The surface this binder covers is a patch of helix ends and connecting loops, where greasy side chains sit among charged ones. It belongs to a Cro/CI family transcriptional regulator from Planctomycetia, and the binder is a nanobody, a single antibody domain that reaches its target mainly through three loops, CDR1, CDR2 and CDR3. Structures and outcomes alike are computed here: plausible model predictions that no experiment has checked.

Target sequence: MTADLNQQLGATIRQNRVLLGLSQEALGKRIGVTFQQIQKYEKGKNQVSLTTLVRLAEAFETTVGELVESALGKEKPESGGLSNRQMLELQKRLAKLKPHQLRGIKLLVHNLVDETD

Starting nanobody: QVQLVESGGGVVQPGRSLRLSCAASGSIPNLIRMGWYRQAPGKQRELVASINALFGSTNYADSVKGRFTISRDNSKNTMYLQMNSLKPEDTAVYYCYARVVEVISPDDAEYYNYWGQGTQVTVSS

Structure prediction before any mutation:
Amino acid sequence: MTADLNQQLGATIRQNRVLLGLSQEALGKRIGVTFQQIQKYEKGKNQVSLTTLVRLAEAFETTVGELVESALGKEKPESGGLSNRQMLELQKRLAKLKPHQLRGIKLLVHNLVDETD
Amino acid sequence: QVQLVESGGGVVQPGRSLRLSCAASGSIPNLIRMGWYRQAPGKQRELVASINALFGSTNYADSVKGRFTISRDNSKNTMYLQMNSLKPEDTAVYYCYARVVEVISPDDAEYYNYWGQGTQVTVSS
């Protein structure tokens, strides 16, 4: 596994962990490693063993193959130009906005959509 | 709290099609998966189809492969089940579900299912 793949896999692990609201401690506990080991995986500093990949796939309720394909960037965009992952992250971030901030975002989006017609 | 509302159930003849919808009442935080279970009279509830919210992959029961298609509209927070070539054996109450991660403490979380109320599908001559 190349160093670039370790970094890509690490980014994928972090993205999915964050989307599920899991801390590094919580993910580590679920797959039987320390949070420091999760940190190293996410930064691409350690190779992820096959056993660890299986446990990560189980924690994300997916397959090893799908997890690796996502890391390689083979995930396909959904309708509207955002992937499922991107849409979930956006929804999570929007939910943290204060009411006046959200109103501003809604207005901007409305204006941009109307301009493209 | 997540609320799920199914629609699209009904009575149809064998060989016909139905499309079920499941709409969430709002954003679903920490979503892993959405899908459909069904329960026929006198039988256990069984998985019909699911879609992974993180990766987009689908899973189907053997009895429905090739006939049913699950899909999700990310912009509408709605999930669909297209049911083609319906058989009497497909008669059941169909339940939408959403599987989420609920954080219990900084180092602990639970995987939990929210369920809809169900919609009846009846396939008869």
């Amino acid at each position: 596994m190349t160093a670039d793949l370790n970094q890509q896999l690490g980014a994928t692990i972090r993205q999915n962990r964050v989307l599920l609201g899991l801390s590094q401690e919580a993910l580590g506990k679920r797959i039987g490693v320390t949070f420091q080991q999760i940190q190293k995986y996410e930064k691409g500093k350690n190779q992820v063993s096959l056993t660890t990949l299986v446990r990560l796939a189980e924690a994300f309720e997916t397959t090893v193959g799908e997890l690796v394909e996502s890391a390689l960037g083979k995930e396909k965009p959904e309708s509207g130009g955002l992937s499922n992952r991107q849409m979930l992250e956006l929804q999570k971030r929007l939910a943290k906005l204060k009411p006046h901030q959200l109103r501003g975002i809604k207005l901007l989006v409305h204006n941009l959509v109307d301009e493209t017609d | 709290q997540v609320q799920l509302v199914e629609s699209g159930g009904g009575v149809v003849q064998p060989g016909r099609s139905l499309r079920l919808s499941c709409a969430a009442s709002g954003s679903i935080p920490n979503l892993i998966r959405m899908g459909w279970y069904r329960q026929a009279p006198g039988k256990q509830r069984e998985l019909v189809a699911s879609i992974n919210a993180l990766f987009g992959s689908t899973n189907y029961a053997d009895s429905v492969k090739g006939r049913f298609t699950i899909s999700r509209d990310n912009s509408k927070n709605t999930m669909y089940l297209q049911m083609n070539s319906l058989k009497p054996e497909d008669t059941a109450v169909y339940y939408c579900y959403a599987r989420v991660v609920e954080v219990i403490s900084p180092d602990d979380a639970e995987y939990y299912n929210y369920w809809g109320q169900g919609t009846q599908v009846t396939v008869s001559s």

Residues are numbered sequentially along each chain as shown. On the target, Leu19, Leu20, Leu22, Phe60 and Leu67 supply the greasy ground, Glu25, Glu61 and Glu66 the negative charge, and Lys29 and Arg30 the positive charge. In the starting model, the binder's CDR2 lays Leu54 and Phe55 over the greasy part, while Arg33 of CDR1 and Arg99 of CDR3 both form salt bridges with the target's Glu61. This design is the first current lead.

What happens when three contact residues change together: Phe55→Ser, Pro106→Arg and Tyr111→His? Phe55 packs on the target's Asn16, Phe60, Thr62, Glu66, Leu67 and Ser70. Pro106, in CDR3, hydrogen-bonds through its backbone to the target's Ser23. Tyr111, also in CDR3, packs on the target's Arg30, Ala59 and Glu61, and its side chain bonds to the backbone of Ala59.

Prediction: the variant ranks far worse, and the starting design remains the current lead. The model finds no dependable placement for the new residues. One likely reason is that serine is too small and polar to replace phenylalanine's broad packing, though the three mutations are not separated.

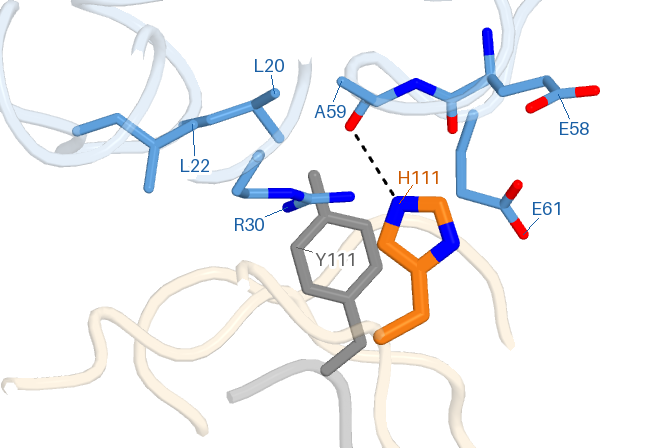
Tyr111→His in close-up, with the old side chain gray, the new one orange, and the target's Leu20, Leu22, Arg30, Glu58, Ala59 and Glu61 blue. In every panel, a dashed line is a polar contact in that particular model; only those that persist from model to model count as bonds in the text.

Would a greasier residue serve at position 55? This variant combines Phe55→Ile with Ser57→Asn and Tyr111→His. Ser57, a CDR2 neighbor, hydrogen-bonds to the target's Glu66; Phe55 and Tyr111 have the contacts just described.

Prediction: affinity falls sharply, and the lead is unchanged. No trustworthy pose emerges to show new contacts. Isoleucine is greasy but lacks the flat aromatic ring, which may matter here; the other two mutations could share the blame.

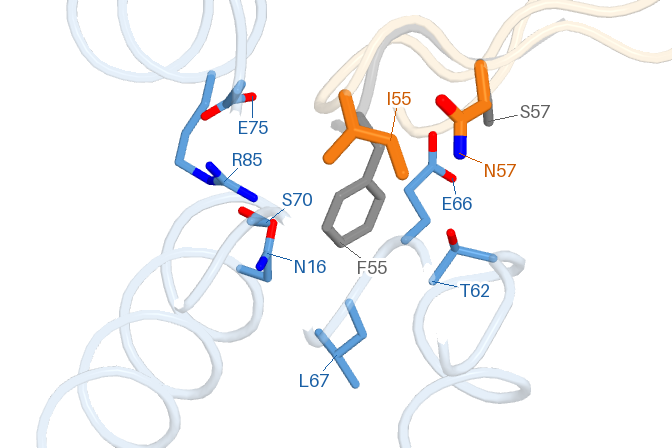
Phe55→Ile and Ser57→Asn, laid onto the earlier design's pose, near the target's Asn16, Thr62, Glu66, Leu67, Ser70, Glu75 and Arg85.

Now leave Phe55 and Tyr111 alone, and pair Ser57→Asn with Arg99→Ser. Ser57 bonds to the target's Glu66, and Arg99 packs on and salt-bridges Glu61. Can the interface spare them?

Prediction: the pair is expected to hurt badly, so the lead stays put. The new residues cannot be placed with confidence. Serine carries no charge, so it cannot keep the salt bridge to Glu61, a probable part of the loss; what asparagine contributes remains open.

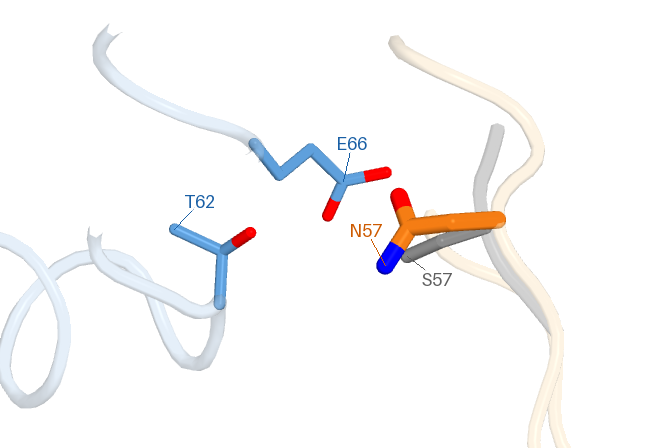
Ser57→Asn, laid onto the earlier design's pose, beside the target's Thr62 and Glu66.

What if CDR2 receives a proline? The variant carries Phe55→Pro and, in CDR1, Leu31→Ile. Leu31 only grazes the target's Leu20 and Leu88, whereas Phe55 sits in the middle of its broad packing site.

Prediction: this one ranks far worse, and the starting design is kept. Again the model offers no reliable contacts for the replacements. Proline has no aromatic ring and less bulk than phenylalanine, so lost packing is a fair inference, with the caveat that Leu31→Ile came along.

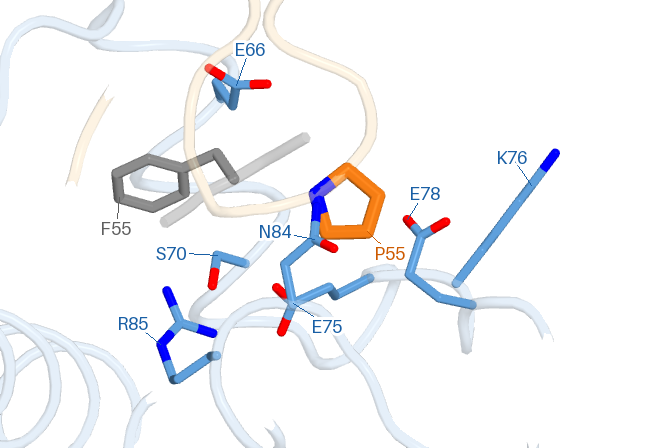
Phe55→Pro, laid onto the earlier design's pose, with the target's Glu66, Ser70, Glu75, Lys76, Glu78, Asn84 and Arg85.

Consider Asn30→Gly, Pro106→Arg and Asp107→Ala. Asn30, in CDR1, packs on the target's Leu20, bonds to its backbone and also bonds to Lys92. Pro106 has its backbone bond to Ser23, and Asp107 packs on the target's Glu25. Is giving up Asn30's bonds too costly?

Prediction: affinity rises, and all three mutations carry forward into a new current lead. Gly30 keeps only slight contact with the target's Leu19 and Leu20, and Ile32 no longer packs on Leu20. Arg106 retains the backbone bond to Ser23, Ala107 still packs on Glu25, Leu54 now also reaches Phe60, and Asp108 gains a salt bridge with Lys29. Removing an acidic side chain from beside the target's acidic Glu25 may help, but no single mutation can claim the gain.

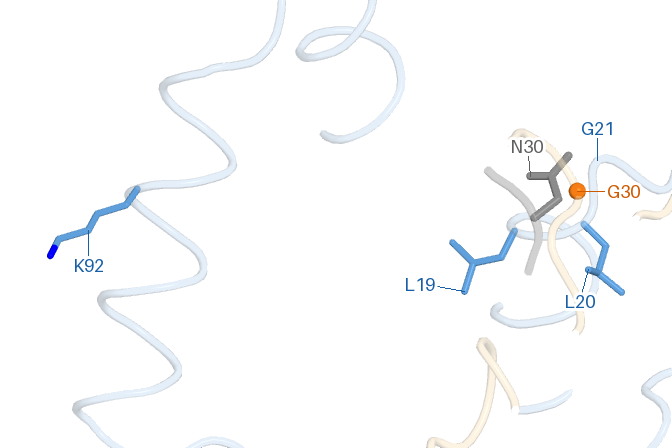
Asn30→Gly near the target's Leu19, Leu20, Gly21 and Lys92.

With glycine now at position 30, is there room for something large? The next variant makes Gly30→Trp, Ile32→Ser and Tyr111→Arg. Gly30 barely meets the target, Ile32 packs on Glu61, and Tyr111 packs on Arg30 and Glu61 while bonding to the backbone of Ala59.

Prediction: the trio ranks far worse, and the lead holds. None of the new side chains gets a confident position. Serine gives position 32 a small polar group in place of a greasy one, which probably weakens packing, but the other changes are just as suspect.

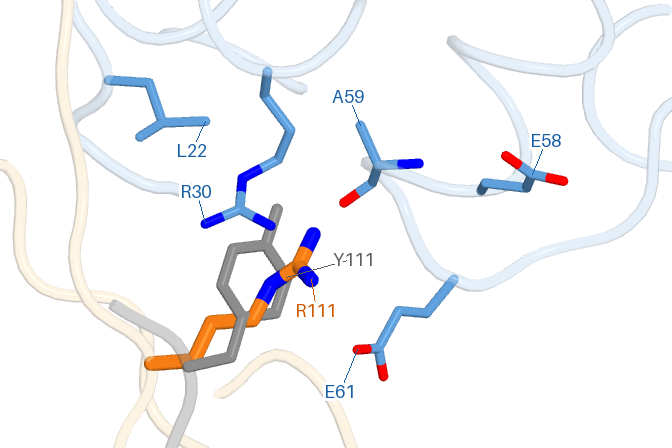
Tyr111→Arg, laid onto the earlier design's pose, near the target's Leu22, Arg30, Glu58, Ala59 and Glu61.

Can a bigger aromatic ring replace Tyr111? Here Tyr111→Trp joins Arg99→Leu and Asp108→Glu. Tyr111 contacts the target's Arg30, Glu61 and Ala59 as before, Arg99 salt-bridges Glu61, and Asp108 salt-bridges Lys29.

Prediction: affinity decreases by a large margin; the current lead is retained. The modelled interface gives no firm contacts for these residues. Leucine, like serine earlier, cannot supply Arg99's positive charge opposite Glu61, a likely weakness that does not clear tryptophan of blame.

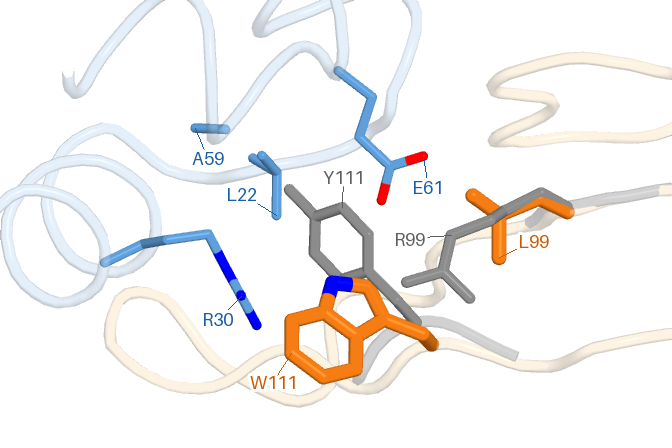
Tyr111→Trp and Arg99→Leu, laid onto the earlier design's pose, with the target's Leu22, Arg30, Ala59 and Glu61.

Suppose two polar contacts turn greasy: Arg33→Met and Tyr111→Leu. Arg33 salt-bridges the target's Glu61 and also bonds to its backbone, while Tyr111 holds the neighboring ground around Arg30 and Ala59. Does grease compensate?

Prediction: the swap is expected to hurt severely, and nothing carries forward. Where the new side chains would rest is unclear. Methionine has no charge to offer Glu61, so a lost salt bridge is a reasonable suspicion, alongside the loss of Tyr111.

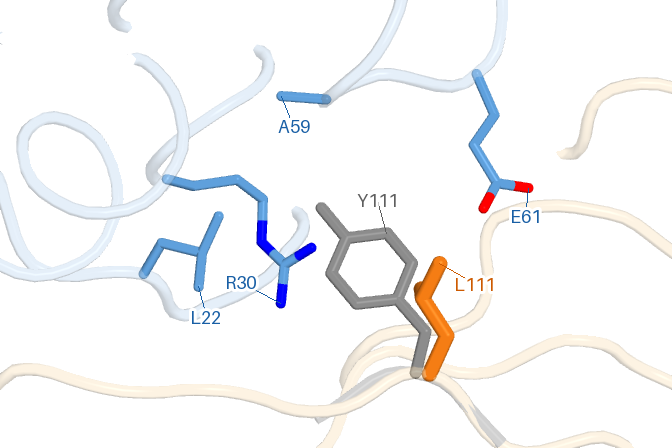
Tyr111→Leu, laid onto the earlier design's pose, near the target's Leu22, Arg30, Ala59 and Glu61.

Does more bulk help in CDR3? Val101, which packs on the target's Leu20 and Leu22, becomes Phe, together with Gly30→Thr and Tyr111→Gln. Gly30 lightly touches Leu19 and Leu20, and Tyr111 keeps its familiar contacts.

Prediction: the variant ranks much worse, leaving the lead as it was. The model cannot settle the altered residues. Glutamine can hydrogen-bond but has no ring to pack, which may explain part of the drop; the effect of Phe101 alone is unknown.

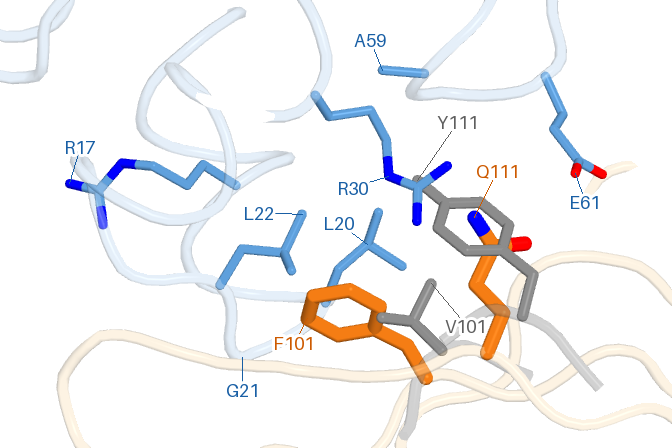
Val101→Phe and Tyr111→Gln, laid onto the earlier design's pose, with the target's Arg17, Leu20, Gly21, Leu22, Arg30, Ala59 and Glu61.

How sensitive are two gentler swaps, Ala107→Ser and Asp108→Glu? In the current lead, Ala107 packs on the target's Glu25 and Asp108 salt-bridges Lys29.

Prediction: affinity holds about level, so the lead is not replaced. Ser107 still packs on Glu25, Glu108 keeps the salt bridge to Lys29, and Leu54 adds a backbone bond to the target's Asn84. Serine is small like alanine, and glutamate keeps aspartate's negative charge, which fits the flat result.

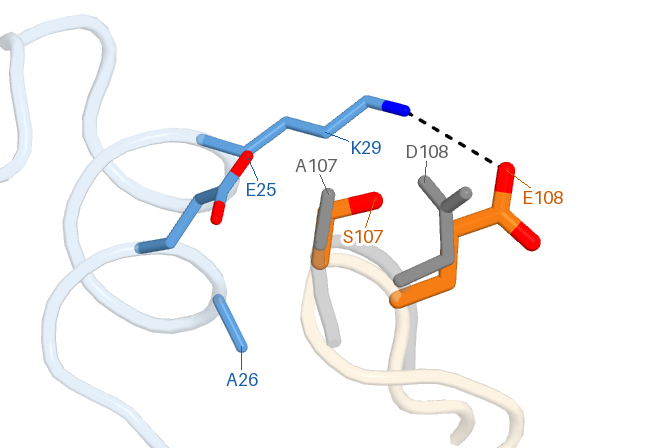
Ala107→Ser and Asp108→Glu near the target's Glu25, Ala26 and Lys29.

Can Leu54 give way to a ring? The variant sets Leu54→Tyr beside Gly30→Met. Leu54 packs on the target's Asn16, Leu19, Leu20 and Phe60; Gly30 has only its light touch on Leu19 and Leu20.

Prediction: affinity falls steeply, and the current lead survives. No convincing pose shows either newcomer at work. Tyrosine is larger and more polar than leucine, so it may suit this greasy site poorly, though Met30 could equally be at fault.

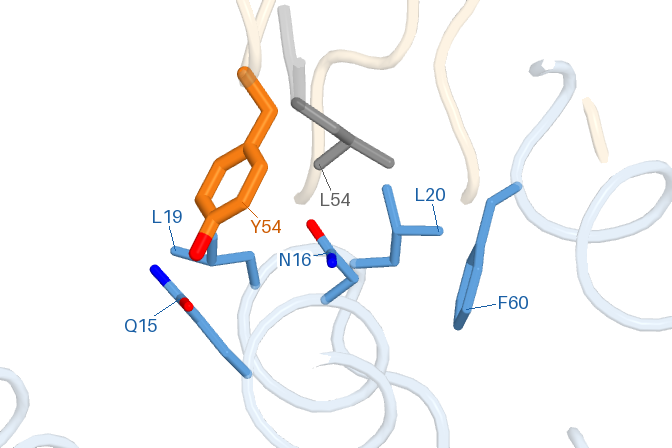
Leu54→Tyr, laid onto the earlier design's pose, near the target's Gln15, Asn16, Leu19, Leu20 and Phe60.

What can a subtle change of greasy shape do? Ile32→Leu alters a CDR1 residue that packs on the target's Glu61, and Met34→Val alters one with no steady target contact.

Prediction: the pair ranks better, and both mutations enter the new current lead. Leu32 packs on Leu20 and Phe60 as well as Glu61, while Val34 still makes no steady contact. The wider greasy contact of Leu32 is a plausible source of the gain, but Val34's share is not isolated.

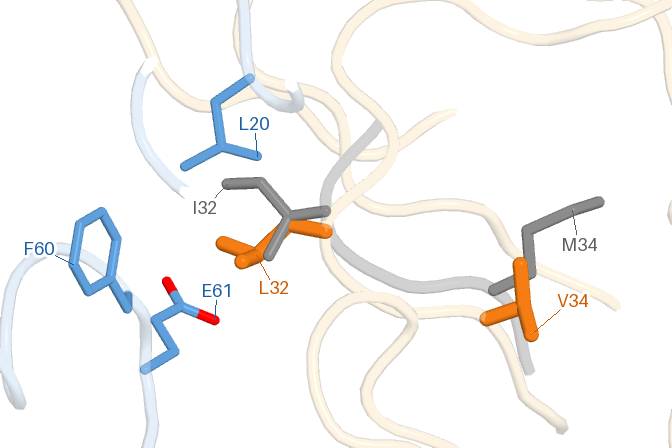
Ile32→Leu and Met34→Val, with the target's Leu20, Phe60 and Glu61.

If smaller residues fail to replace Phe55, might a larger ring do better? Phe55→Trp arrives with Arg33→Asn and Tyr111→Asp. Phe55 has its broad packing site, Arg33 bonds to the backbone of the target's Glu61, and Tyr111 contacts Arg30, Glu61 and Ala59.

Prediction: the combination is expected to hurt greatly, and the lead stands. The replacements have no well-defined contacts. Tryptophan keeps aromaticity but is bulkier, so it may not fit where phenylalanine does; the two other losses prevent a firm verdict.

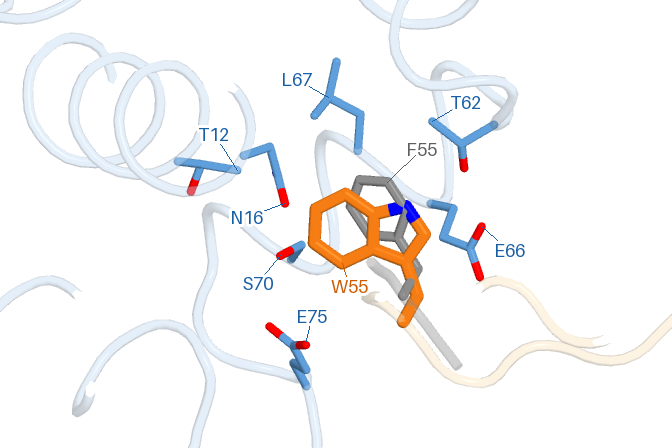
Phe55→Trp, laid onto the earlier design's pose, with the target's Thr12, Asn16, Thr62, Glu66, Leu67, Ser70 and Glu75.

Can residues that do not steadily touch the target matter at all? Ile104→Leu and Tyr112→Val, both in CDR3, put the question directly.

Prediction: affinity increases, and both mutations join the current lead. Leu104 and Val112 make no steady target contact either, so the contacts do not explain the improvement, and the pair cannot be untangled.

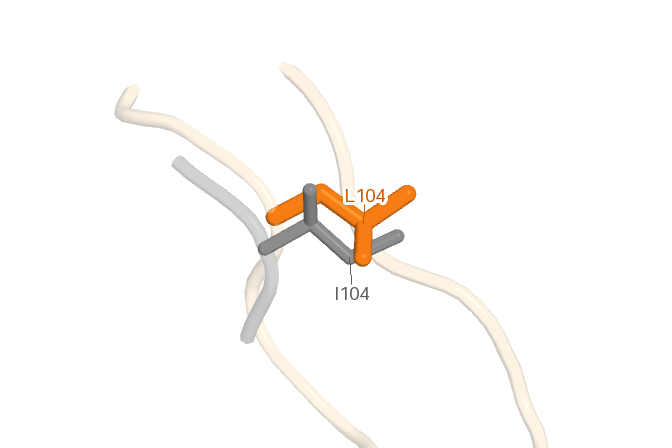
Ile104→Leu, with no target residue close enough to be drawn.

Finally for CDR3, what follows from Arg106→Thr, Asp108→Gln and Ala109→Arg? Arg106 bonds through its backbone to the target's Ser23, Asp108 salt-bridges Lys29, and Ala109 just brushes Leu22 and Arg30.

Prediction: this variant ranks far worse, and the lead is kept. Arg109 does gain packing on Leu22 and a bond to the backbone of Gly21, but Thr106 and Gln108 have no steady contact, and Ala107 no longer packs on Glu25. Glutamine is uncharged and cannot maintain a salt bridge to Lys29; the new contacts apparently do not make up for the combined losses.

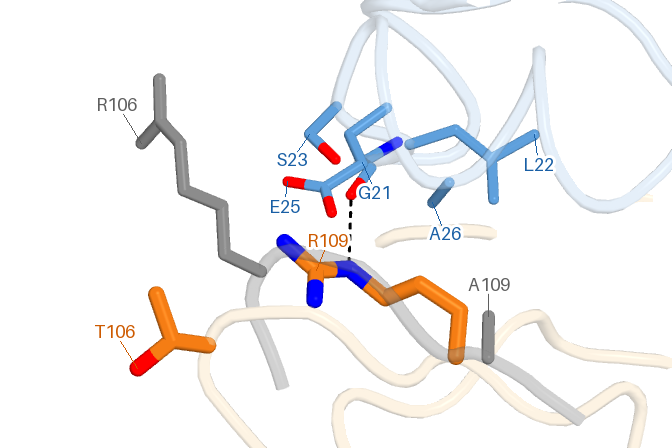
Ala109→Arg and Arg106→Thr near the target's Gly21, Leu22, Ser23, Glu25 and Ala26.

The overall best is therefore the lead carrying Asn30→Gly, Ile32→Leu, Met34→Val, Ile104→Leu, Pro106→Arg, Asp107→Ala and Tyr112→Val. It ranks far better than the starting design, with a confidently predicted interface.

Final nanobody: QVQLVESGGGVVQPGRSLRLSCAASGSIPGLLRVGWYRQAPGKQRELVASINALFGSTNYADSVKGRFTISRDNSKNTMYLQMNSLKPEDTAVYYCYARVVEVLSRADAEYVNYWGQGTQVTVSS

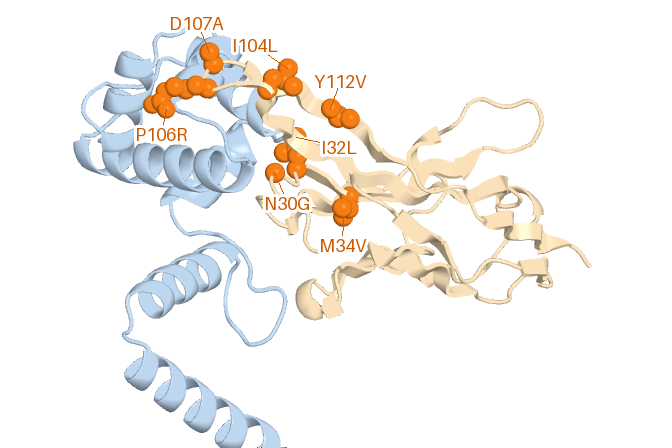
The whole final complex, target pale blue and binder pale orange, with the side chains that differ from the start as orange spheres.

What does this target want from a binder? The predictions favor a greasy center with charges matched around it. At position 55 they favor phenylalanine: every variant with serine, isoleucine, proline or tryptophan there falls sharply, always with other mutations present. Leucine suits position 54, and leucine at 32 reaches more of the target's greasy surface than isoleucine.

Around that center, the models favor arginine at 33 and 99 to face the target's Glu61, and an acid at 108, aspartate or glutamate, to face Lys29. Tyrosine at 111 offers both a ring and a hydroxyl group; histidine, arginine, tryptophan, leucine, glutamine and aspartate all appear there only in variants that rank far worse, though never alone. Ser57 and Val101 also look worth keeping, on thinner evidence.

Small residues suit position 107, where alanine and serine both pack on the target's Glu25. At 106, proline and arginine both keep the backbone bond to Ser23. Glycine at 30 belongs to the best design, while tryptophan, threonine and methionine there appear only in poor combinations. The main things to avoid are uncharged replacements at the salt bridges and changes to the ring at 55 or 111. Residues away from the interface still deserve attention, since a pair of them is predicted to help for reasons the contacts do not reveal.